# Side-chain swaps in a minibinder against a PIN domain-containing protein

The target is a PIN domain-containing protein from Paracoccaceae.

Target sequence: MRVVFDTCVLVPSFLRAVLLSCARAGYIEPLATPRILEEWRRAAKTPLQRLEAENAVRQFLDDFPEAIRPDPVDLRPFWLPDPGDVHILALAAVHHADTIITHNKKDFPQAELNTYGITQIDPDAQLLQLYKLHGTALMDQLRPVLAEVQSAHPQIPALELWRKAWLPQFGRKFDRL

Starting binder sequence: MSAKELRAVARKARGVASYVMPDAESREALEEILREMSTEQLRAIQDEYNEHHANTKNPAMQQFRVMLEAVKASR

Here is the predicted structure of the unmutated complex.
């Protein structure tokens, strides 16, 4: 499954770690552009967030060198409600991505994406879909990711960690195992 | 800054430290950020470290403790 991440899903560290762990396992194939990586860096609002983002972008480039595509040359064929999002759709359409993962479904109307055979999906729904496809193998892949964030936040219940990562339904499935 | 906000800053600093300490440029950047923090923020970071890493064997967190002590001593 070839996917494009809207920038908003790369910024939160636990959510990002979950999604990129799925990519390392081969459950999803990420695509990105220099513009997406720059938007990710610029979303950071504090010096600590900027440092984290710069390090995470470097790690993404090291882990997924084949994910990087040039910014699309011509955005004119594409339309979305926010012109600032058009480059995401252009990347997905030009490189035949199956899915755009985003929190902002209204910014990616499914009717527009249908023209290109692309599905927009939120991260929680995407992980539930991957669980249906891969079963407990997915959960075993993600167990170390949860353990790391738990060690950093030992007083926060696991279900709250999942909820704060915008993964409430997936987190409930995970917790029942 | 409220107690809740101080704890959030401290937790973020600790999380970032564990992630960036292996890289010399990132380590230097973290030290620069810490040197611009308030005494109140540095105290919150020290408290968070003591709660979770006081007897750590993790080299990155041991390096972070040394950095934090050096920043505090420069004041």
């Amino acid at each position: 499954m070839r996917v494009v991440f809207d920038t908003c899903v790369l910024v939160p560290s636990f959510l990002r770690a979950v999604l990129l762990s799925c990519a390392r396992a081969g459950y999803i194939e990420p695509l990105a552009t220099p513009r997406i990586l720059e938007e990710w860096r610029r979303a950071a609002k504090t010096p600590l967030q900027r440092l984290e983002a710069e390090n995470a972008v470097r790690q993404f480039l090291d882990d997924f060198p084949e994910a990087i595509r040039p910014d699309p040359v011509d955005l004119r064929p594409f339309w979305l409600p926010d012109p600032g999002d058009v480059h995401i759709l252009a990347l997905a359409a030009v490189h035949h991505a199956d899915t755009i993962i985003t929190h902002n479904k209204k910014d990616f109307p499914q009717a527009e994406l249908n023209t290109y055979g692309i599905t927009q999906i939120d991260p929680d729904a995407q992980l539930l879909q991957l669980y249906k496809l891969h079963g407990t193998a997915l959960m075993d892949q993600l167990r170390p990711v949860l353990a790391e964030v738990q060690s950093a936040h030992p007083q926060i219940p696991a279900l709250e960690l999942w909820r704060k990562a915008w993964l409430p339904q997936f987190g409930r499935k995970f917790d029942r195992l | 800054m409220s107690a809740k906000e101080l704890r959030a800053v401290a937790r973020k600093a600790r999380g970032v430290a564990s992630y960036v300490m292996p890289d010399a440029e990132s380590r230097e950047a973290l030290e620069e950020i810490l040197r611009e923090m308030s005494t109140e923020q540095l105290r919150a970071i020290q408290d968070e470290y003591n709660e979770h890493h006081a007897n750590t064997k993790n080299p990155a967190m041991q390096q972070f403790r040394v950095m934090l002590e050096a920043v505090k001593a420069s004041r």

All structures and outcomes here are computed predictions, not measurements, and real binding may differ.

## The contact along target residues 47 to 58

The first mutant carries Ile33Leu in binder helix 2, where isoleucine rests against the target's Pro47, Leu48 and Leu51. Computed binding goes down from the starting design, which serves as the baseline. The mutant cannot be placed reliably on the target, so its contacts are unknown. The two side chains are equal in size, which suggests that branching matters.

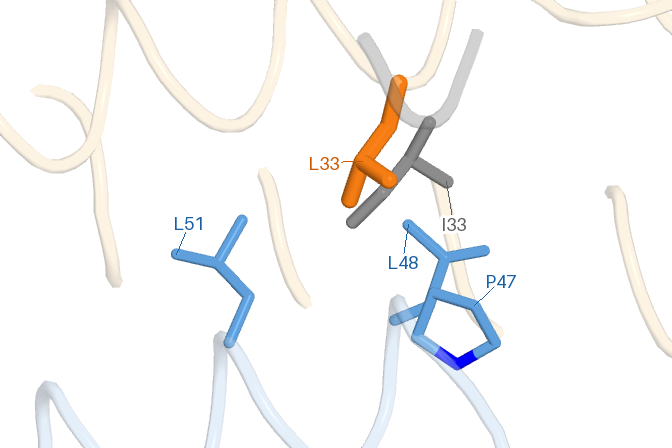
Ile33Leu beside target Pro47, Leu48 and Leu51, with the old side chain gray, the new one orange and target residues blue. In every panel, a dashed line is a polar contact in that particular model; some don't hold up in repeat predictions, and the text doesn't count them.

Asp23Ile replaces a binder loop residue that forms a salt bridge with the target's Arg58. The swap is computed to be unfavorable, and no dependable complex emerges. Isoleucine cannot pair with a positive charge, a plausible source of the loss.

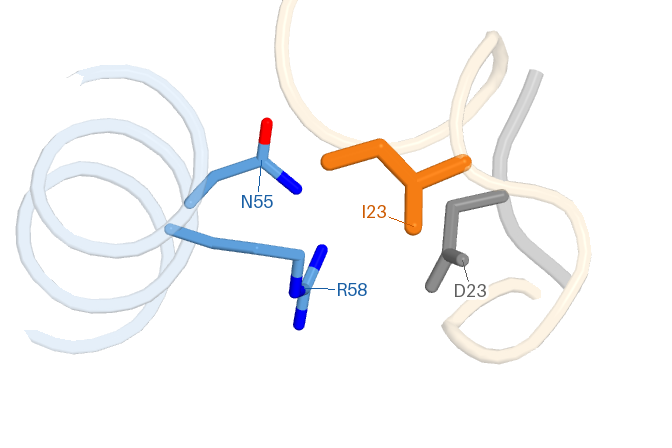
Asp23Ile, overlaid on the baseline pose, with target Asn55 and Arg58.

Ile33Phe puts an aromatic ring where the binder meets target Pro47, Leu48 and Leu51. Computed binding falls, and the binder's position becomes uncertain. A flat, rigid ring may fit this surface less well than compact isoleucine.

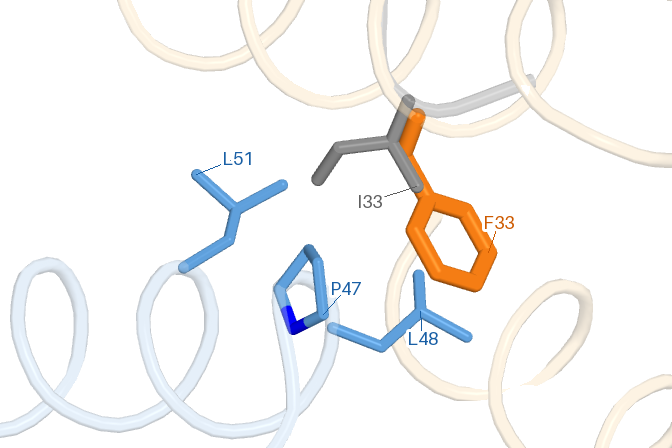
Ile33Phe, overlaid on the baseline pose, with target Pro47, Leu48 and Leu51.

## The target's Ala152 loop and Leu51 patch

In binder helix 3, His52Met exchanges a ring that lies against the target's Pro154 for a flexible chain. This is computed to be unfavorable. No trustworthy arrangement is predicted, but histidine may offer proline a flatter face than methionine can.

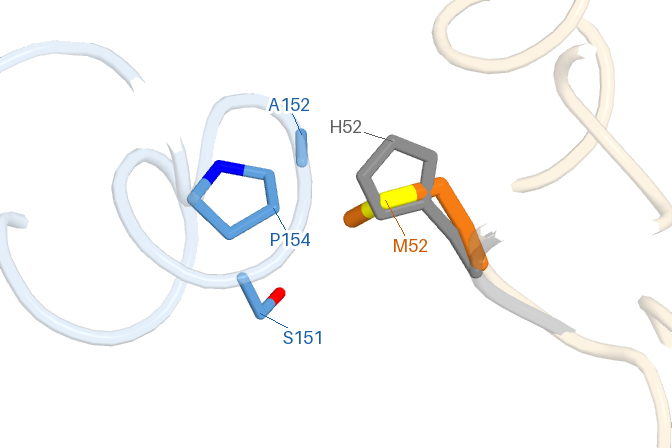
His52Met, overlaid on the baseline pose, with target Ser151, Ala152 and Pro154.

Ile33Trp brings the largest side chain to the binder's contact with target Pro47, Leu48 and Leu51. Computed binding goes down, with the docking left unresolved. The indole is probably hard to accommodate where isoleucine sits.

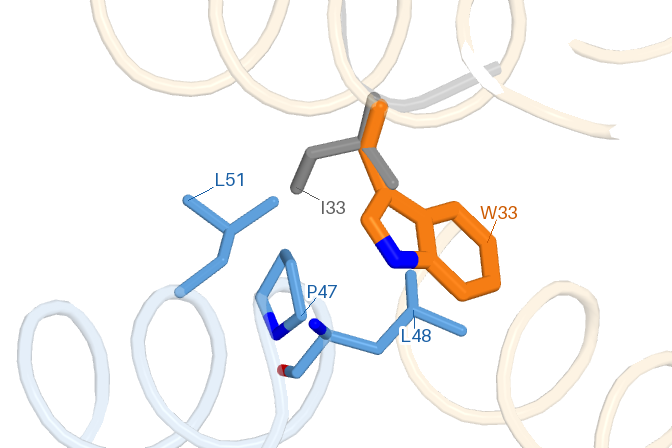
Ile33Trp, overlaid on the baseline pose, with target Pro47, Leu48 and Leu51.

One turn away on binder helix 2, Ala29Tyr enlarges a residue that only grazes the target's Leu51. The computed effect is unfavorable, and the mutant's contacts cannot be read with confidence. There may be too little room between the helices for tyrosine.

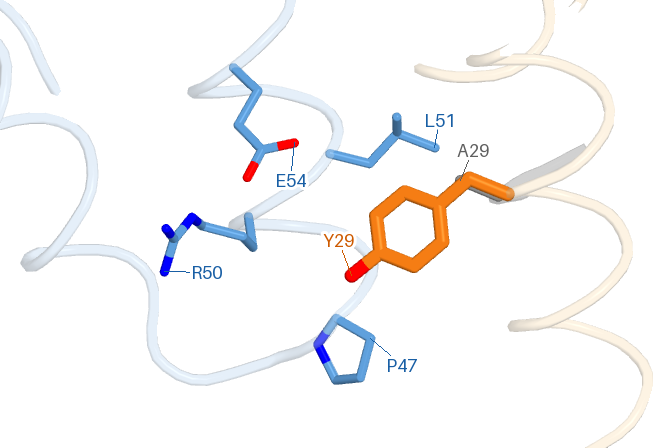
Ala29Tyr with target Pro47, Arg50, Leu51 and Glu54.

Arg14Ile, in binder helix 1, removes an arginine that leans on the target's Ala152 and hydrogen-bonds to its backbone. Computed binding drops, and no reliable placement results. Isoleucine's side chain cannot make that bond, which may matter to this particular baseline.

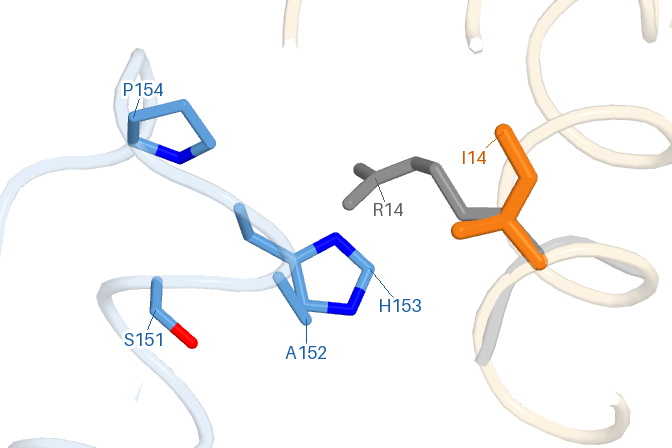
Arg14Ile, overlaid on the baseline pose, with target Ser151, Ala152, His153 and Pro154.

## The surface around target Leu48 and Glu52

With Ile33Met, the binder offers target Pro47, Leu48 and Leu51 an unbranched chain in place of a branched one. The swap is computed to be unfavorable and leaves the complex poorly defined. Since leucine, phenylalanine and tryptophan also lose ground, the site appears to favor isoleucine's shape over hydrophobicity alone.

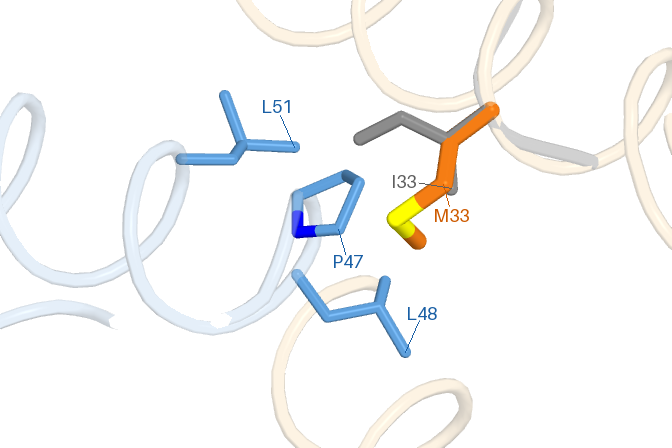
Ile33Met, overlaid on the baseline pose, with target Pro47, Leu48 and Leu51.

Val9Tyr alters a residue of binder helix 1 that just brushes the target's Leu48. Computed binding declines, with no credible binding geometry. So slight an original contact does not explain the result.

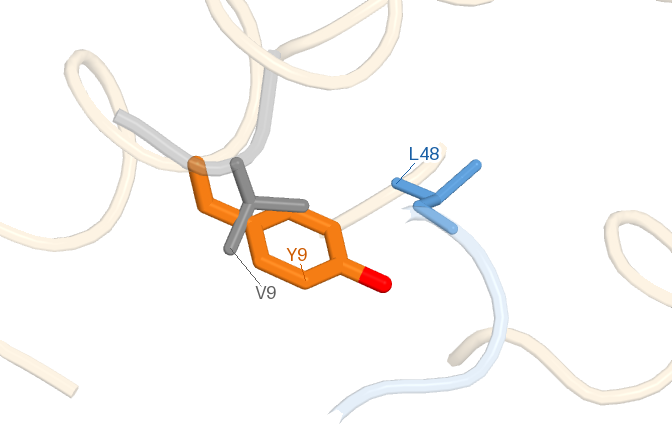
Val9Tyr, overlaid on the baseline pose, with target Leu48.

Val16Phe enlarges a binder side chain seated against target Leu51 and Glu52. It is computed to be unfavorable, and the prediction settles on no firm placement. The ring may hold the two helices apart.

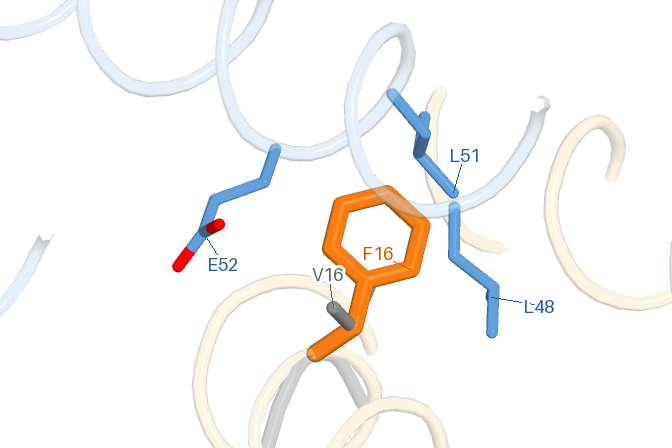
Val16Phe, overlaid on the baseline pose, with target Leu48, Leu51 and Glu52.

Lys12Glu reverses a charge on binder helix 1, where lysine touches the target's Leu48 and forms a salt bridge with its Glu52. Computed binding goes up by a large margin, and this mutant becomes the baseline. Glu12 hydrogen-bonds to target Thr46 and Gln49 while lying against Thr46 and Leu48. Elsewhere, binder His53 gains a hydrogen bond to the backbone of target Ala152, binder Asn58 gains one to target Ser151, and binder Val16 loses touch with target Leu51. The carboxylate probably suits the hydrogen-bond donors at the start of the target helix, where negative charge is generally welcome, well enough to outweigh the salt bridge.

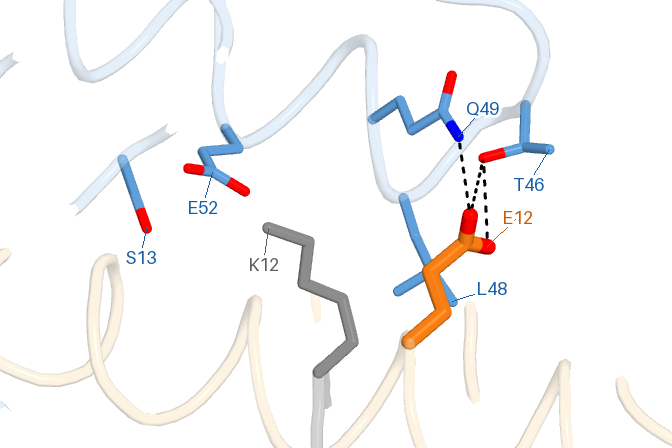
Lys12Glu with target Ser13, Thr46, Leu48, Gln49 and Glu52.

## The face of binder helix 1

Arg14Ile is now made alongside Glu12, in a baseline where the binder's arginine hydrogen-bonds to target His153 and the backbone of target Ala152. The swap is computed to be favorable and is carried forward. Ile14 makes only glancing contact with Ala152. Binder Glu12 loses its close packing with target Thr46, and hydrogen bonds disappear between the binder's Glu51 backbone and target Gln155, and between binder His53 and target Ala152. These losses do not explain the gain, but the opposite outcomes of one swap show that its effect can depend on the surrounding sequence.

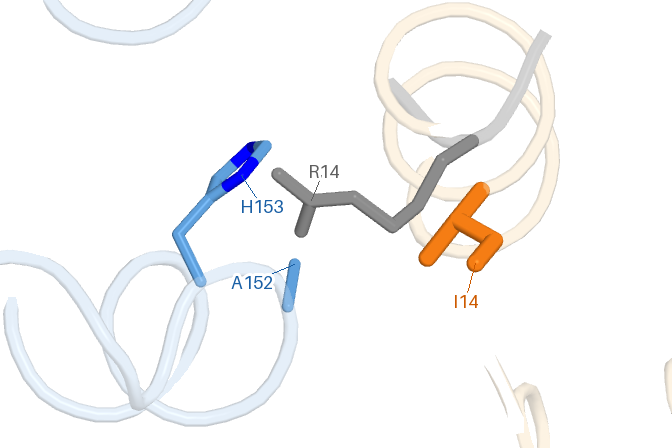
Arg14Ile with target Ala152 and His153.

Val20Leu adds one carbon to a binder residue nestled against target Leu51 and Asn55. Computed binding goes down, so valine stays. Leucine keeps both partners, binder Glu12 regains its packing with target Thr46, and the backbone of binder Tyr19 gains a hydrogen bond to target Asn55. However, binder Leu30 parts from target Leu51, suggesting that the longer side chain disturbs its neighbor's fit.

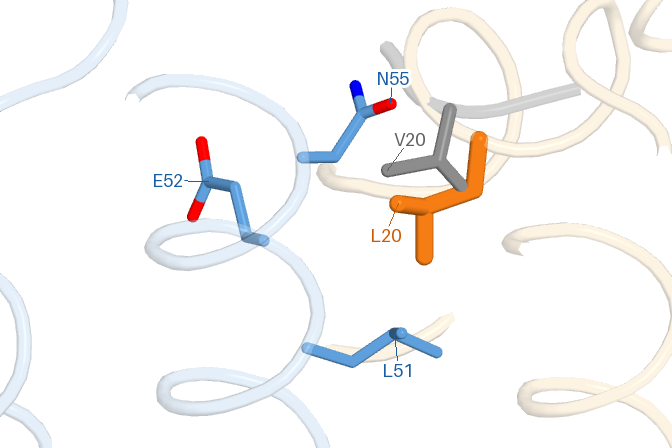
Val20Leu with target Leu51, Glu52 and Asn55.

Glu12Met takes the charge from the binder residue that hydrogen-bonds to target Thr46 and Gln49 and touches Leu48. The result is computed to be strongly unfavorable, and glutamate is retained. Methionine lies against Leu48 and Gln49 but makes neither hydrogen bond. Contacts gained by binder Val16, Glu48 and His53, with target Leu51, Gln155 and Ala152 respectively, do not compensate. Together with the lysine comparison, this points to the carboxylate as the valuable feature.

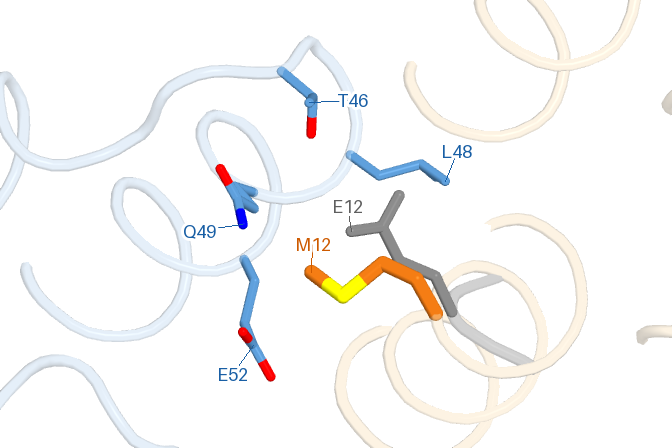
Glu12Met with target Thr46, Leu48, Gln49 and Glu52.

Tyr19Leu trims a binder side chain that spans target Glu52, Asn55 and Ala56 and hydrogen-bonds to Gln59. Computed binding goes up, making this mutant the baseline. Leucine keeps only the Glu52 contact, so the contacts do not account for the improvement. Its greater tendency to form helix is one possible contribution.

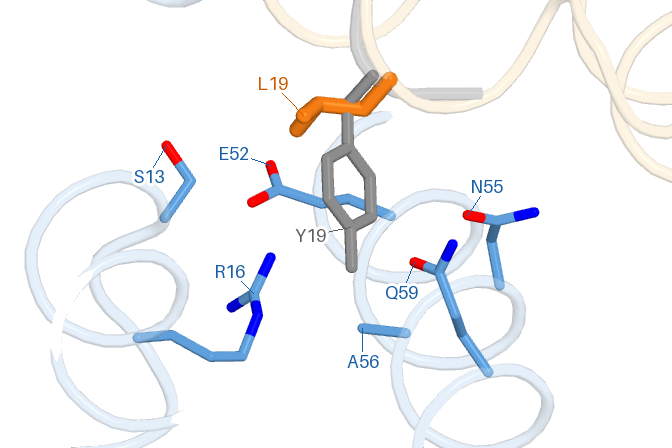
Tyr19Leu with target Ser13, Arg16, Glu52, Asn55, Ala56 and Gln59.

## The contacts at target Ser151 and Gln155

Asn58Ser shortens a binder loop residue that hydrogen-bonds to the target's Ser151. Computed binding is essentially unchanged, and the baseline keeps asparagine. Serine finds no lasting partner on the target, which suggests that the bond contributes little, perhaps because water can replace it.

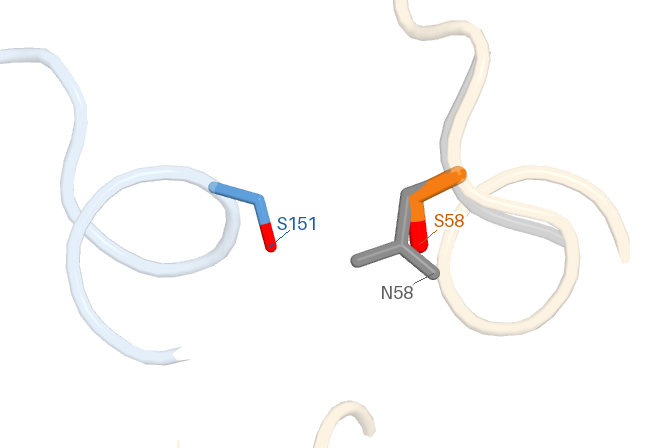
Asn58Ser with target Ser151.

Glu48Arg reverses a charge in binder helix 3, at a residue that scarcely reaches the target's Gln155. The swap is computed to be about neutral and is not kept. Arginine makes the same marginal contact, so charge probably matters little here.

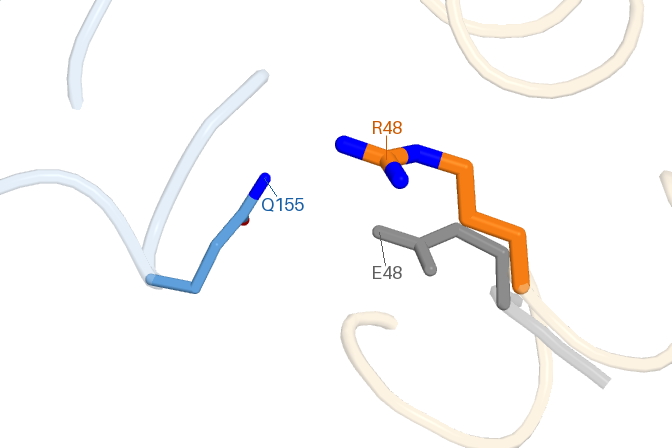
Glu48Arg with target Gln155.

## What the target wants from a binder

The highest-ranked design combines Lys12Glu, Arg14Ile and Tyr19Leu. Its computed binding is far better than that of the start, and its interface is predicted with confidence.

Final binder sequence: MSAKELRAVAREAIGVASLVMPDAESREALEEILREMSTEQLRAIQDEYNEHHANTKNPAMQQFRVMLEAVKASR

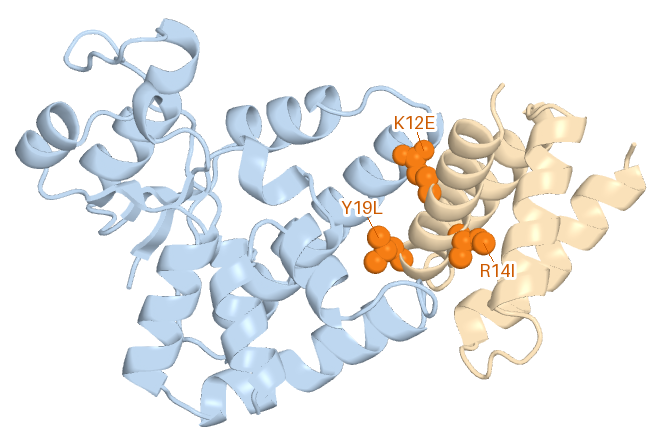
The whole final complex, with the target pale blue, the binder pale orange and the side chains that differ from the start as orange spheres.

The predictions favor a closely fitted aliphatic surface over the target's Pro47, Leu48 and Leu51, supplied by binder Val16, Val20, Ala29, Leu30, Ile33 and Met37. Isoleucine is preferred at binder position 33 over every alternative tried, and the larger residues tried at 9, 16, 20 and 29 are disfavored. Apart from position 20, these preferences are tested only in the starting design.

Polar contacts flank this patch. At one end, the clearest preference is for glutamate at binder position 12, which hydrogen-bonds to target Gln49 in the final model. At the other, binder Asp23 pairs with target Arg58, and binder Ser26 hydrogen-bonds to target Asn55 and Arg58. Binder His52, His53 and Asn58 meet target residues 151 to 155, with His53 again bonded to the Ala152 backbone. In that region histidine is preferred to methionine at binder position 52, while positions 48 and 58 tolerate the swaps tried.

With Glu12 present, the predictions also favor isoleucine at binder position 14 and leucine at 19, although both touch the target less than the residues they replace. The changes to avoid are added bulk over the target's leucines and hydrophobic replacements for the binder's carboxylates at 12 and 23.